Residue replacements in a nanobody designed against a DUF5606 domain-containing protein

Target, a DUF5606 domain-containing protein: MSLEKILSISGKPGLYVLKVQTRTGFVAESLLDGKKITVSLKSNVSLLSEISIYTYESEKPLAEIMQNIAKRENNGQTISHKEDNATLLSYFREVLPEYDEERVYASDVKKIVSWYNTLQEKGLLVADAPAVAEEDTTPTTEEVVAEKAKAPAKKAKAKKE

Starting nanobody (both chains numbered sequentially): QVQLQESGGGLVQAGGSLRLSCAASGRTISRIVIGWFRQAPGKEREFVAAIKGTLGLTYDADSVKGRFAISRDNAKNTVYLQMNSLKPEDTAVYYCAANLGFLHVGEEKGYDYWGQGTQVTVSS

All structures and binding outcomes below were computed predictions, and none was measured in an assay.

The likely effect of p.Leu55Lys + p.Leu57Pro was that binding became far weaker than in the starting design. Both leucines lay in the binder's CDR2 loop, where Leu55 rested on target Leu47 and Leu57 on target Leu41 and Val45. The variant could not be placed reliably on the target. A charge beside this hydrophobic patch or a proline constraining the loop could each have been responsible.

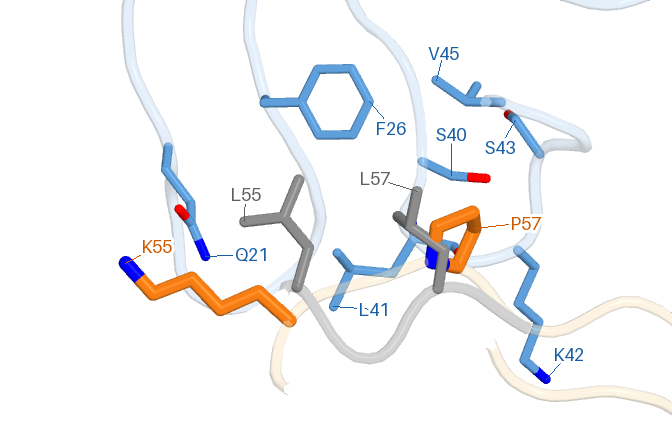
Binder p.Leu55Lys + p.Leu57Pro laid onto the earlier pose, with old side chains gray, new ones orange and target residues, including Phe26, Leu41 and Val45, blue. In every panel, a dashed line is a polar contact in that particular model; the text counts only contacts that most of the models share.

Our model estimated that p.Gly110Arg greatly diminished binding relative to the starting design. The backbone of binder Gly110, in CDR3, had formed a hydrogen bond with target Tyr54, and no dependable complex emerged with arginine. This close approach probably needed the small size or backbone freedom of glycine.

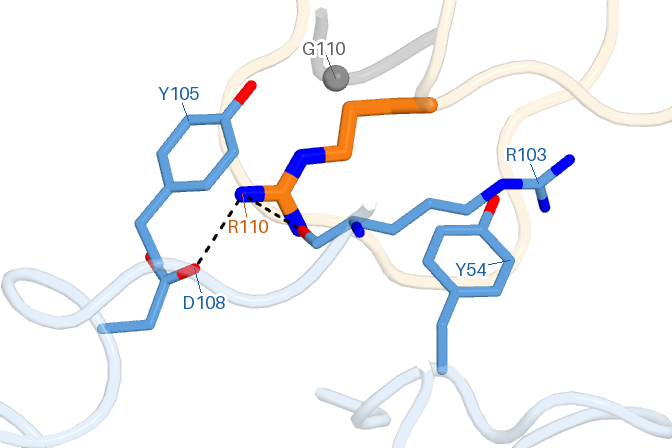
Binder p.Gly110Arg beside target Tyr54, Arg103, Tyr105 and Asp108.

Carrying p.Thr54Ile + p.Leu57Asn, the binder was predicted to bind better than the starting design, and it became the running best. In CDR2, Ile54 gave up the threonine's side-chain hydrogen bond to target Glu50 but kept the backbone one. Binder Asn57 still lay against target Leu41 and exchanged packing on Val45 for hydrogen bonds to the target backbone at Ser43 and Val45. Further hydrogen bonds joined binder Lys52 to target Ser46 and binder Lys109 to target Tyr105. The threonine hydroxyl thus seemed dispensable, although neither replacement could be credited alone.

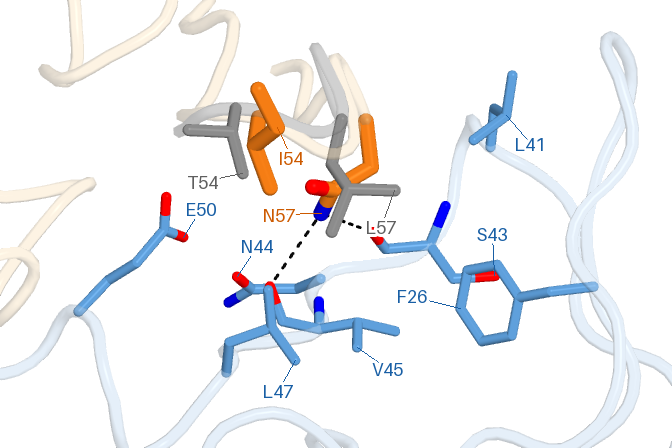
Binder p.Thr54Ile + p.Leu57Asn near target Leu41, Ser43, Val45 and Glu50.

What p.Lys52Thr + p.Ile54Asn produced was far weaker predicted binding. In the running best, Lys52 of CDR2 had hydrogen-bonded to target Asn44, Ser46 and the backbone of Val45. The variant had no trustworthy placement. Threonine was presumably too short to reach these partners, though the polar asparagine at binder position 54 may also have contributed.

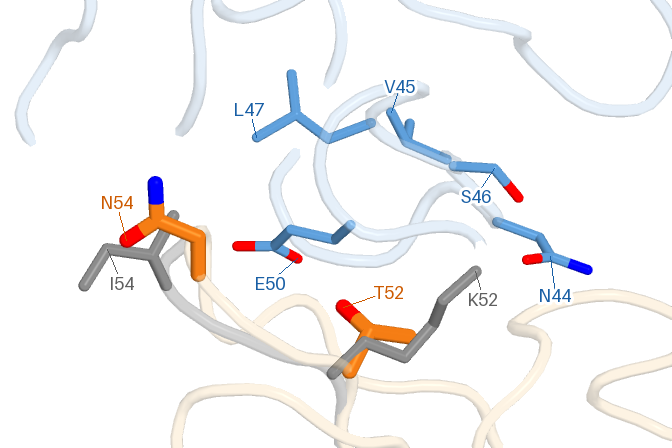
Binder p.Lys52Thr + p.Ile54Asn with target Asn44, Val45, Ser46, Leu47 and Glu50.

Against the running best, the p.Ile54Pro variant lost heavily on predicted affinity. Binder Ile54 had held target Glu50 through a backbone hydrogen bond, and with proline the model found no convincing arrangement of the two chains. Proline lacks an amide hydrogen and restricts the backbone, so it may have removed that bond or distorted CDR2.

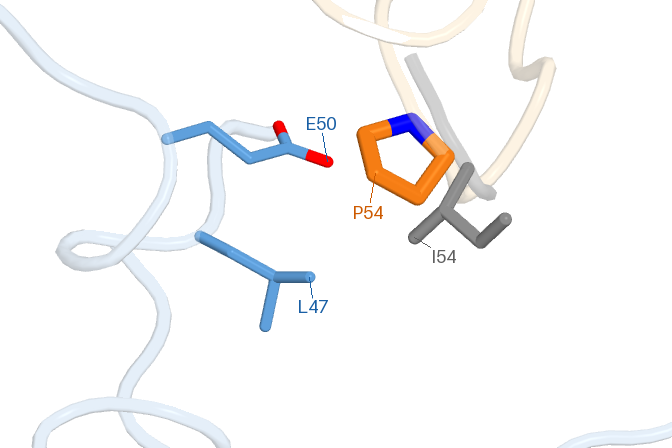
Binder p.Ile54Pro beside target Leu47 and Glu50.

The expected effect of p.Gly53Arg was that binding became far weaker than in the running best. Binder Gly53, in CDR2, had only grazed target Glu50. Although arginine might in principle pair with that glutamate, the variant's position on the target was left uncertain. The loop may have had little room for a large side chain here.

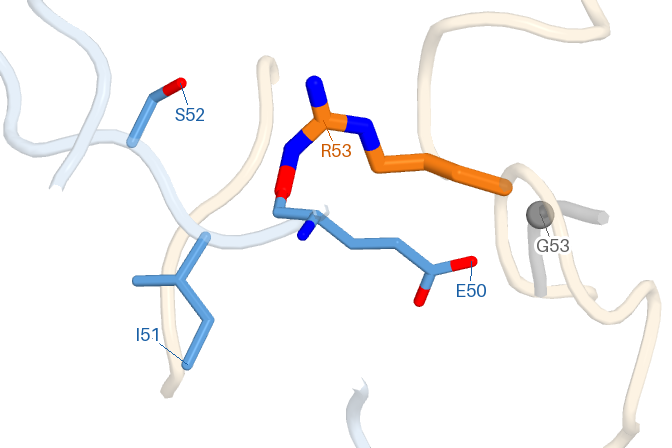
Binder p.Gly53Arg near target Glu50, Ile51 and Ser52.

Our model estimated that p.Asn57Ile + p.Phe102His boosted binding, and both replacements were carried forward with Ile54 as the running best. Binder Ile57 traded the asparagine's hydrogen bonds for nonpolar contact with target Val45 as well as Leu41, a plausible match for these aliphatic residues. In CDR3, His102 lay against target Glu50 and Ile51, as phenylalanine had. Binder Leu55 reached target Gln21, framework Asp60 formed a salt bridge with target Lys42, and binder Tyr59 took over from Lys52 in hydrogen-bonding to target Asn44. The bond from binder Lys109 to target Tyr105 disappeared. The shares of the two replacements could not be separated.

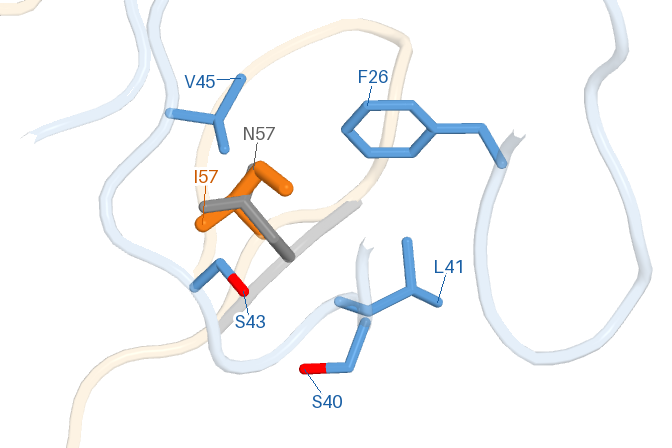
Binder p.Asn57Ile near target Phe26, Leu41 and Val45, with the old binder laid onto the new pose.

Carrying p.Asp112Glu + p.Tyr113Trp, the binder was predicted to bind much like the running best, which was retained. In CDR3, Asp112 had formed a salt bridge with target Arg103. The longer Glu112 instead rested against target Tyr54 and Arg103, close to the like charge of target Glu59. Neither aromatic residue at binder position 113 made steady contact. The binder shifted, gaining a hydrogen bond from its Tyr111 backbone to target Arg103 and losing one from its Asn99 to target Tyr54, among other changes that apparently cancelled out.

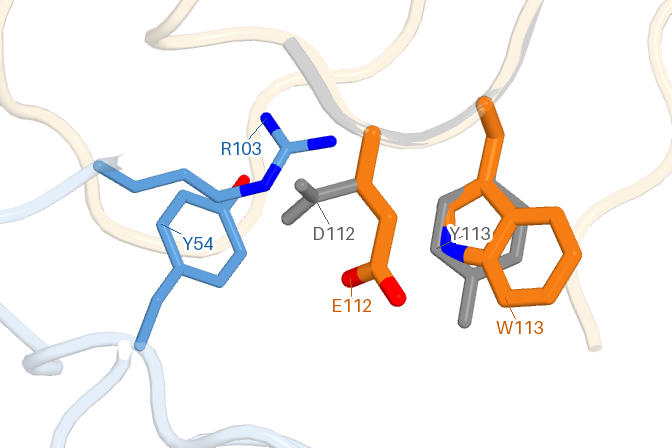
Binder p.Asp112Glu + p.Tyr113Trp near target Tyr54 and Arg103, with the old binder laid onto the new pose.

What p.Ile54Gly produced, in the model, was much weaker binding than that of the running best. The backbone hydrogen bond to target Glu50 survived, but the binder moved. Its Ile57 reached target Phe26, while its Leu55 left target Gln21 and its Asn99 and His104 lost hydrogen bonds to target Tyr54 and Arg103, respectively. The backbone bond alone was evidently insufficient, perhaps because glycine made CDR2 too flexible.

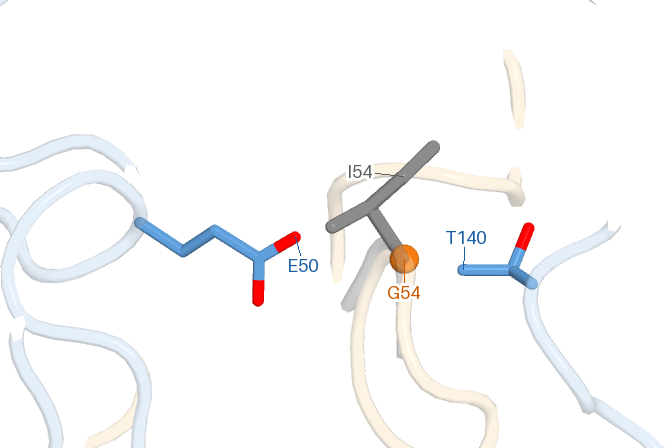
Binder p.Ile54Gly with target Glu50 and Thr140, the old binder laid onto the new pose.

Against the running best, the p.Val33Ala + p.His102Phe variant lost by a wide margin on computed affinity. Binder position 33, in CDR1, had no steady target contact in either form, and the restored Phe102 met target Glu50 and Ile51 just as histidine had. Target Tyr105 gained a hydrogen bond from binder Lys109 and lost packing with binder Glu107. These modest changes did not explain the result, and either replacement could have caused it.

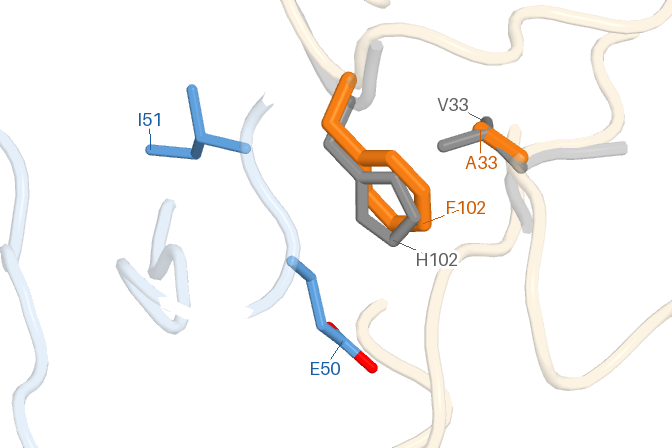
Binder p.Val33Ala + p.His102Phe with target Glu50 and Ile51.

The predicted effect of p.His104Glu was that binding became far weaker than in the running best. In CDR3, His104 had lain against target Tyr105 and hydrogen-bonded to target Asp108 and the backbone of Arg103. Glutamate kept no steady contact, plausibly because Asp108 repelled it. The binder shifted and its Glu107 parted from target Tyr105. A new salt bridge between binder Arg31 and target Glu50 did not compensate.

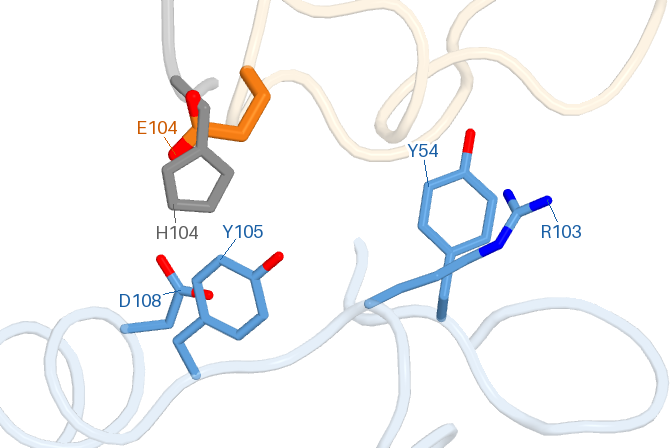
Binder p.His104Glu among target Tyr54, Arg103, Tyr105 and Asp108.

Our model estimated that p.Ile57Pro + p.Tyr111Arg sharply diminished binding relative to the running best. Binder Pro57 retained contact with target Leu41 but not Val45. In CDR3, Tyr111 had merely brushed target Arg103, and Arg111 touched target Tyr54 just as lightly. The binder moved, and the backbone hydrogen bond between its Gly101 and target Ser52 was among the losses. Both variants containing Pro57 had fared badly, which cast suspicion on proline, although neither isolated it.

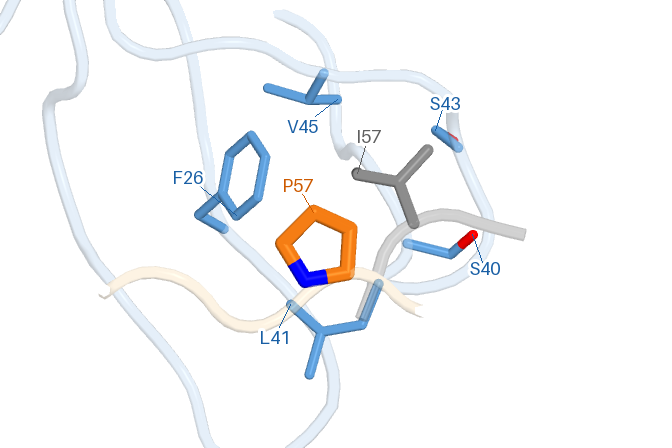
Binder p.Ile57Pro beside target Phe26, Leu41 and Val45.

Carrying p.Ile57Thr, the binder was expected to bind worse than the running best. Threonine still met target Leu41 but no longer Val45. Binder Leu55 left target Gln21, the salt bridge from binder Asp60 to target Lys42 broke, and the hydrogen bond to target Asn44 passed from binder Tyr59 back to Lys52. Because both side chains are beta-branched, this single replacement suggested that the larger nonpolar surface of isoleucine mattered.

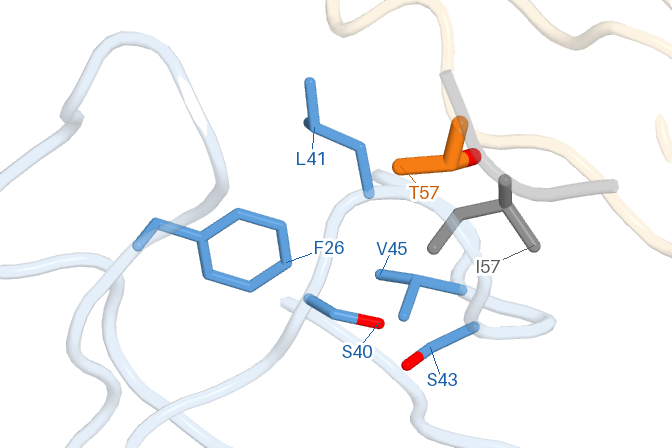
Binder p.Ile57Thr with target Phe26, Ser40, Leu41, Ser43 and Val45.

What p.His104Tyr produced was weaker modelled binding than that of the running best. Binder Tyr104 kept a hydrogen bond to target Asp108, but leaned on target Tyr54 instead of Tyr105 and lost the bond to the target Arg103 backbone. Binder Glu107 also let go of target Tyr105, although binder Lys109 gained a hydrogen bond to it. Tyrosine cost less than glutamate had, yet the compact histidine ring seemed best suited to reaching all three partners.

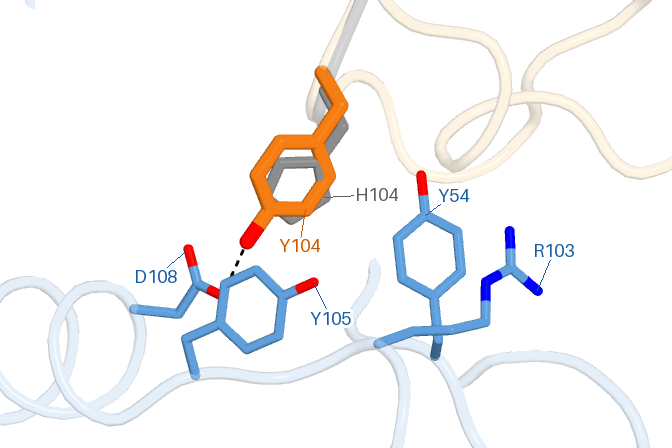
Binder p.His104Tyr among target Tyr54, Arg103, Tyr105 and Asp108.

Against the running best, the p.Gly101Ala variant won on predicted affinity and took its place. In CDR3, Ala101 preserved the backbone-to-backbone hydrogen bond with target Ser52 and added packing against target Ser52 and Tyr54. Binder Leu100 and Leu103 gained contacts with target Glu59 and Tyr54, respectively, while binder Asn99 lost its hydrogen bond to target Tyr54 and binder His102 left target Ile51. The added methyl group probably filled a small gap and may also have steadied the loop.

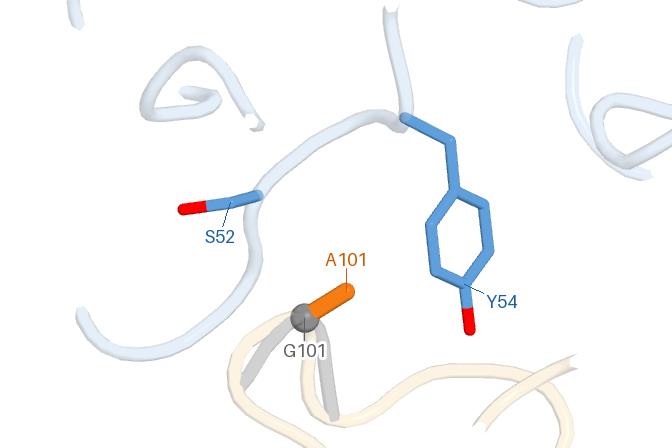
Binder p.Gly101Ala beside target Ser52 and Tyr54.

The computed effect of p.Gly53Tyr + p.Ile57Leu was that binding became far weaker than in the running best. Binder Tyr53 pressed against target Glu50, which glycine had scarcely reached, and binder Leu57 met target Phe26, Leu41 and Val45, as isoleucine by then did. Despite some gains elsewhere, hydrogen bonds were lost between binder Tyr59 and target Asn44 and between the binder Leu103 backbone and target Tyr54. Given the earlier arginine result, bulk at binder position 53 was the likelier cause, but leucine could not be excluded.

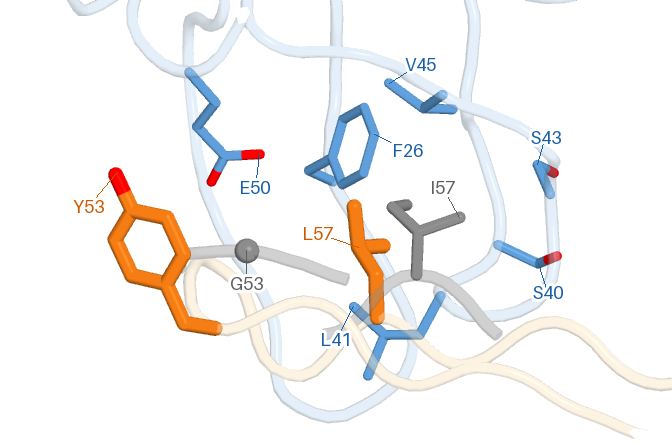
Binder p.Gly53Tyr + p.Ile57Leu near target Phe26, Leu41, Val45 and Glu50.

Our model estimated that p.Tyr59Gln + p.Tyr111Phe diminished binding relative to the running best. In CDR2, Tyr59 had offered target Asn44 both packing and a hydrogen bond, whereas glutamine hardly reached it. Binder Lys52 switched to that asparagine from target Val45 and Ser46, and binder Ile57 lost contact with target Val45. Binder position 111 went from no steady contact to skimming target Arg103. The loss of Tyr59 was therefore the more plausible cause, though it was not tested alone.

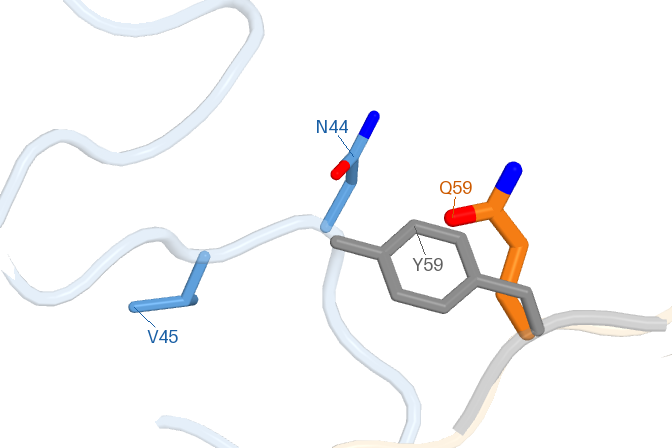
Binder p.Tyr59Gln beside target Asn44 and Val45.

The best design overall carried p.Thr54Ile + p.Leu57Ile + p.Gly101Ala + p.Phe102His. It was predicted to bind far better than the starting design, and its interface was modelled with confidence.

Final nanobody: QVQLQESGGGLVQAGGSLRLSCAASGRTISRIVIGWFRQAPGKEREFVAAIKGILGITYDADSVKGRFAISRDNAKNTVYLQMNSLKPEDTAVYYCAANLAHLHVGEEKGYDYWGQGTQVTVSS

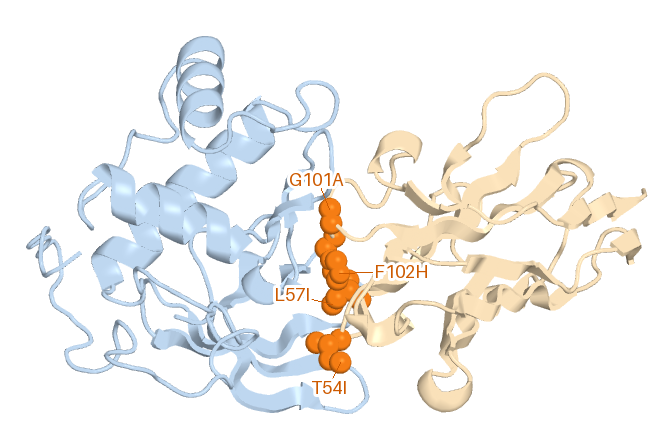
The whole final complex, with the target pale blue, the binder pale orange and the side chains that differ from the start as orange spheres.

Overall, the predictions favored a binder that held this target through CDR2 and CDR3. In CDR2, they favored nonpolar Leu55 and Ile57 over the patch formed by target Phe26, Leu41, Val45 and Leu47, together with the long hydrogen-bonding side chains of binder Lys52 and Tyr59 along target Asn44 to Ser46. Binder Gly53 and Ile54 were preferred beside target Glu50. In CDR3, they favored a small Ala101 against target Ser52 and Tyr54, a His104 linking target Arg103, Tyr105 and Asp108, and a Gly110 beside target Tyr54. The support for binder Lys52, Leu55, Tyr59 and His102, the last resting on target Glu50, came only from paired replacements. The predictions disfavored proline in the contacting stretch of CDR2, bulk at binder positions 53 and 110, glycine at 54, threonine at 57, and tyrosine or especially a negative charge at 104.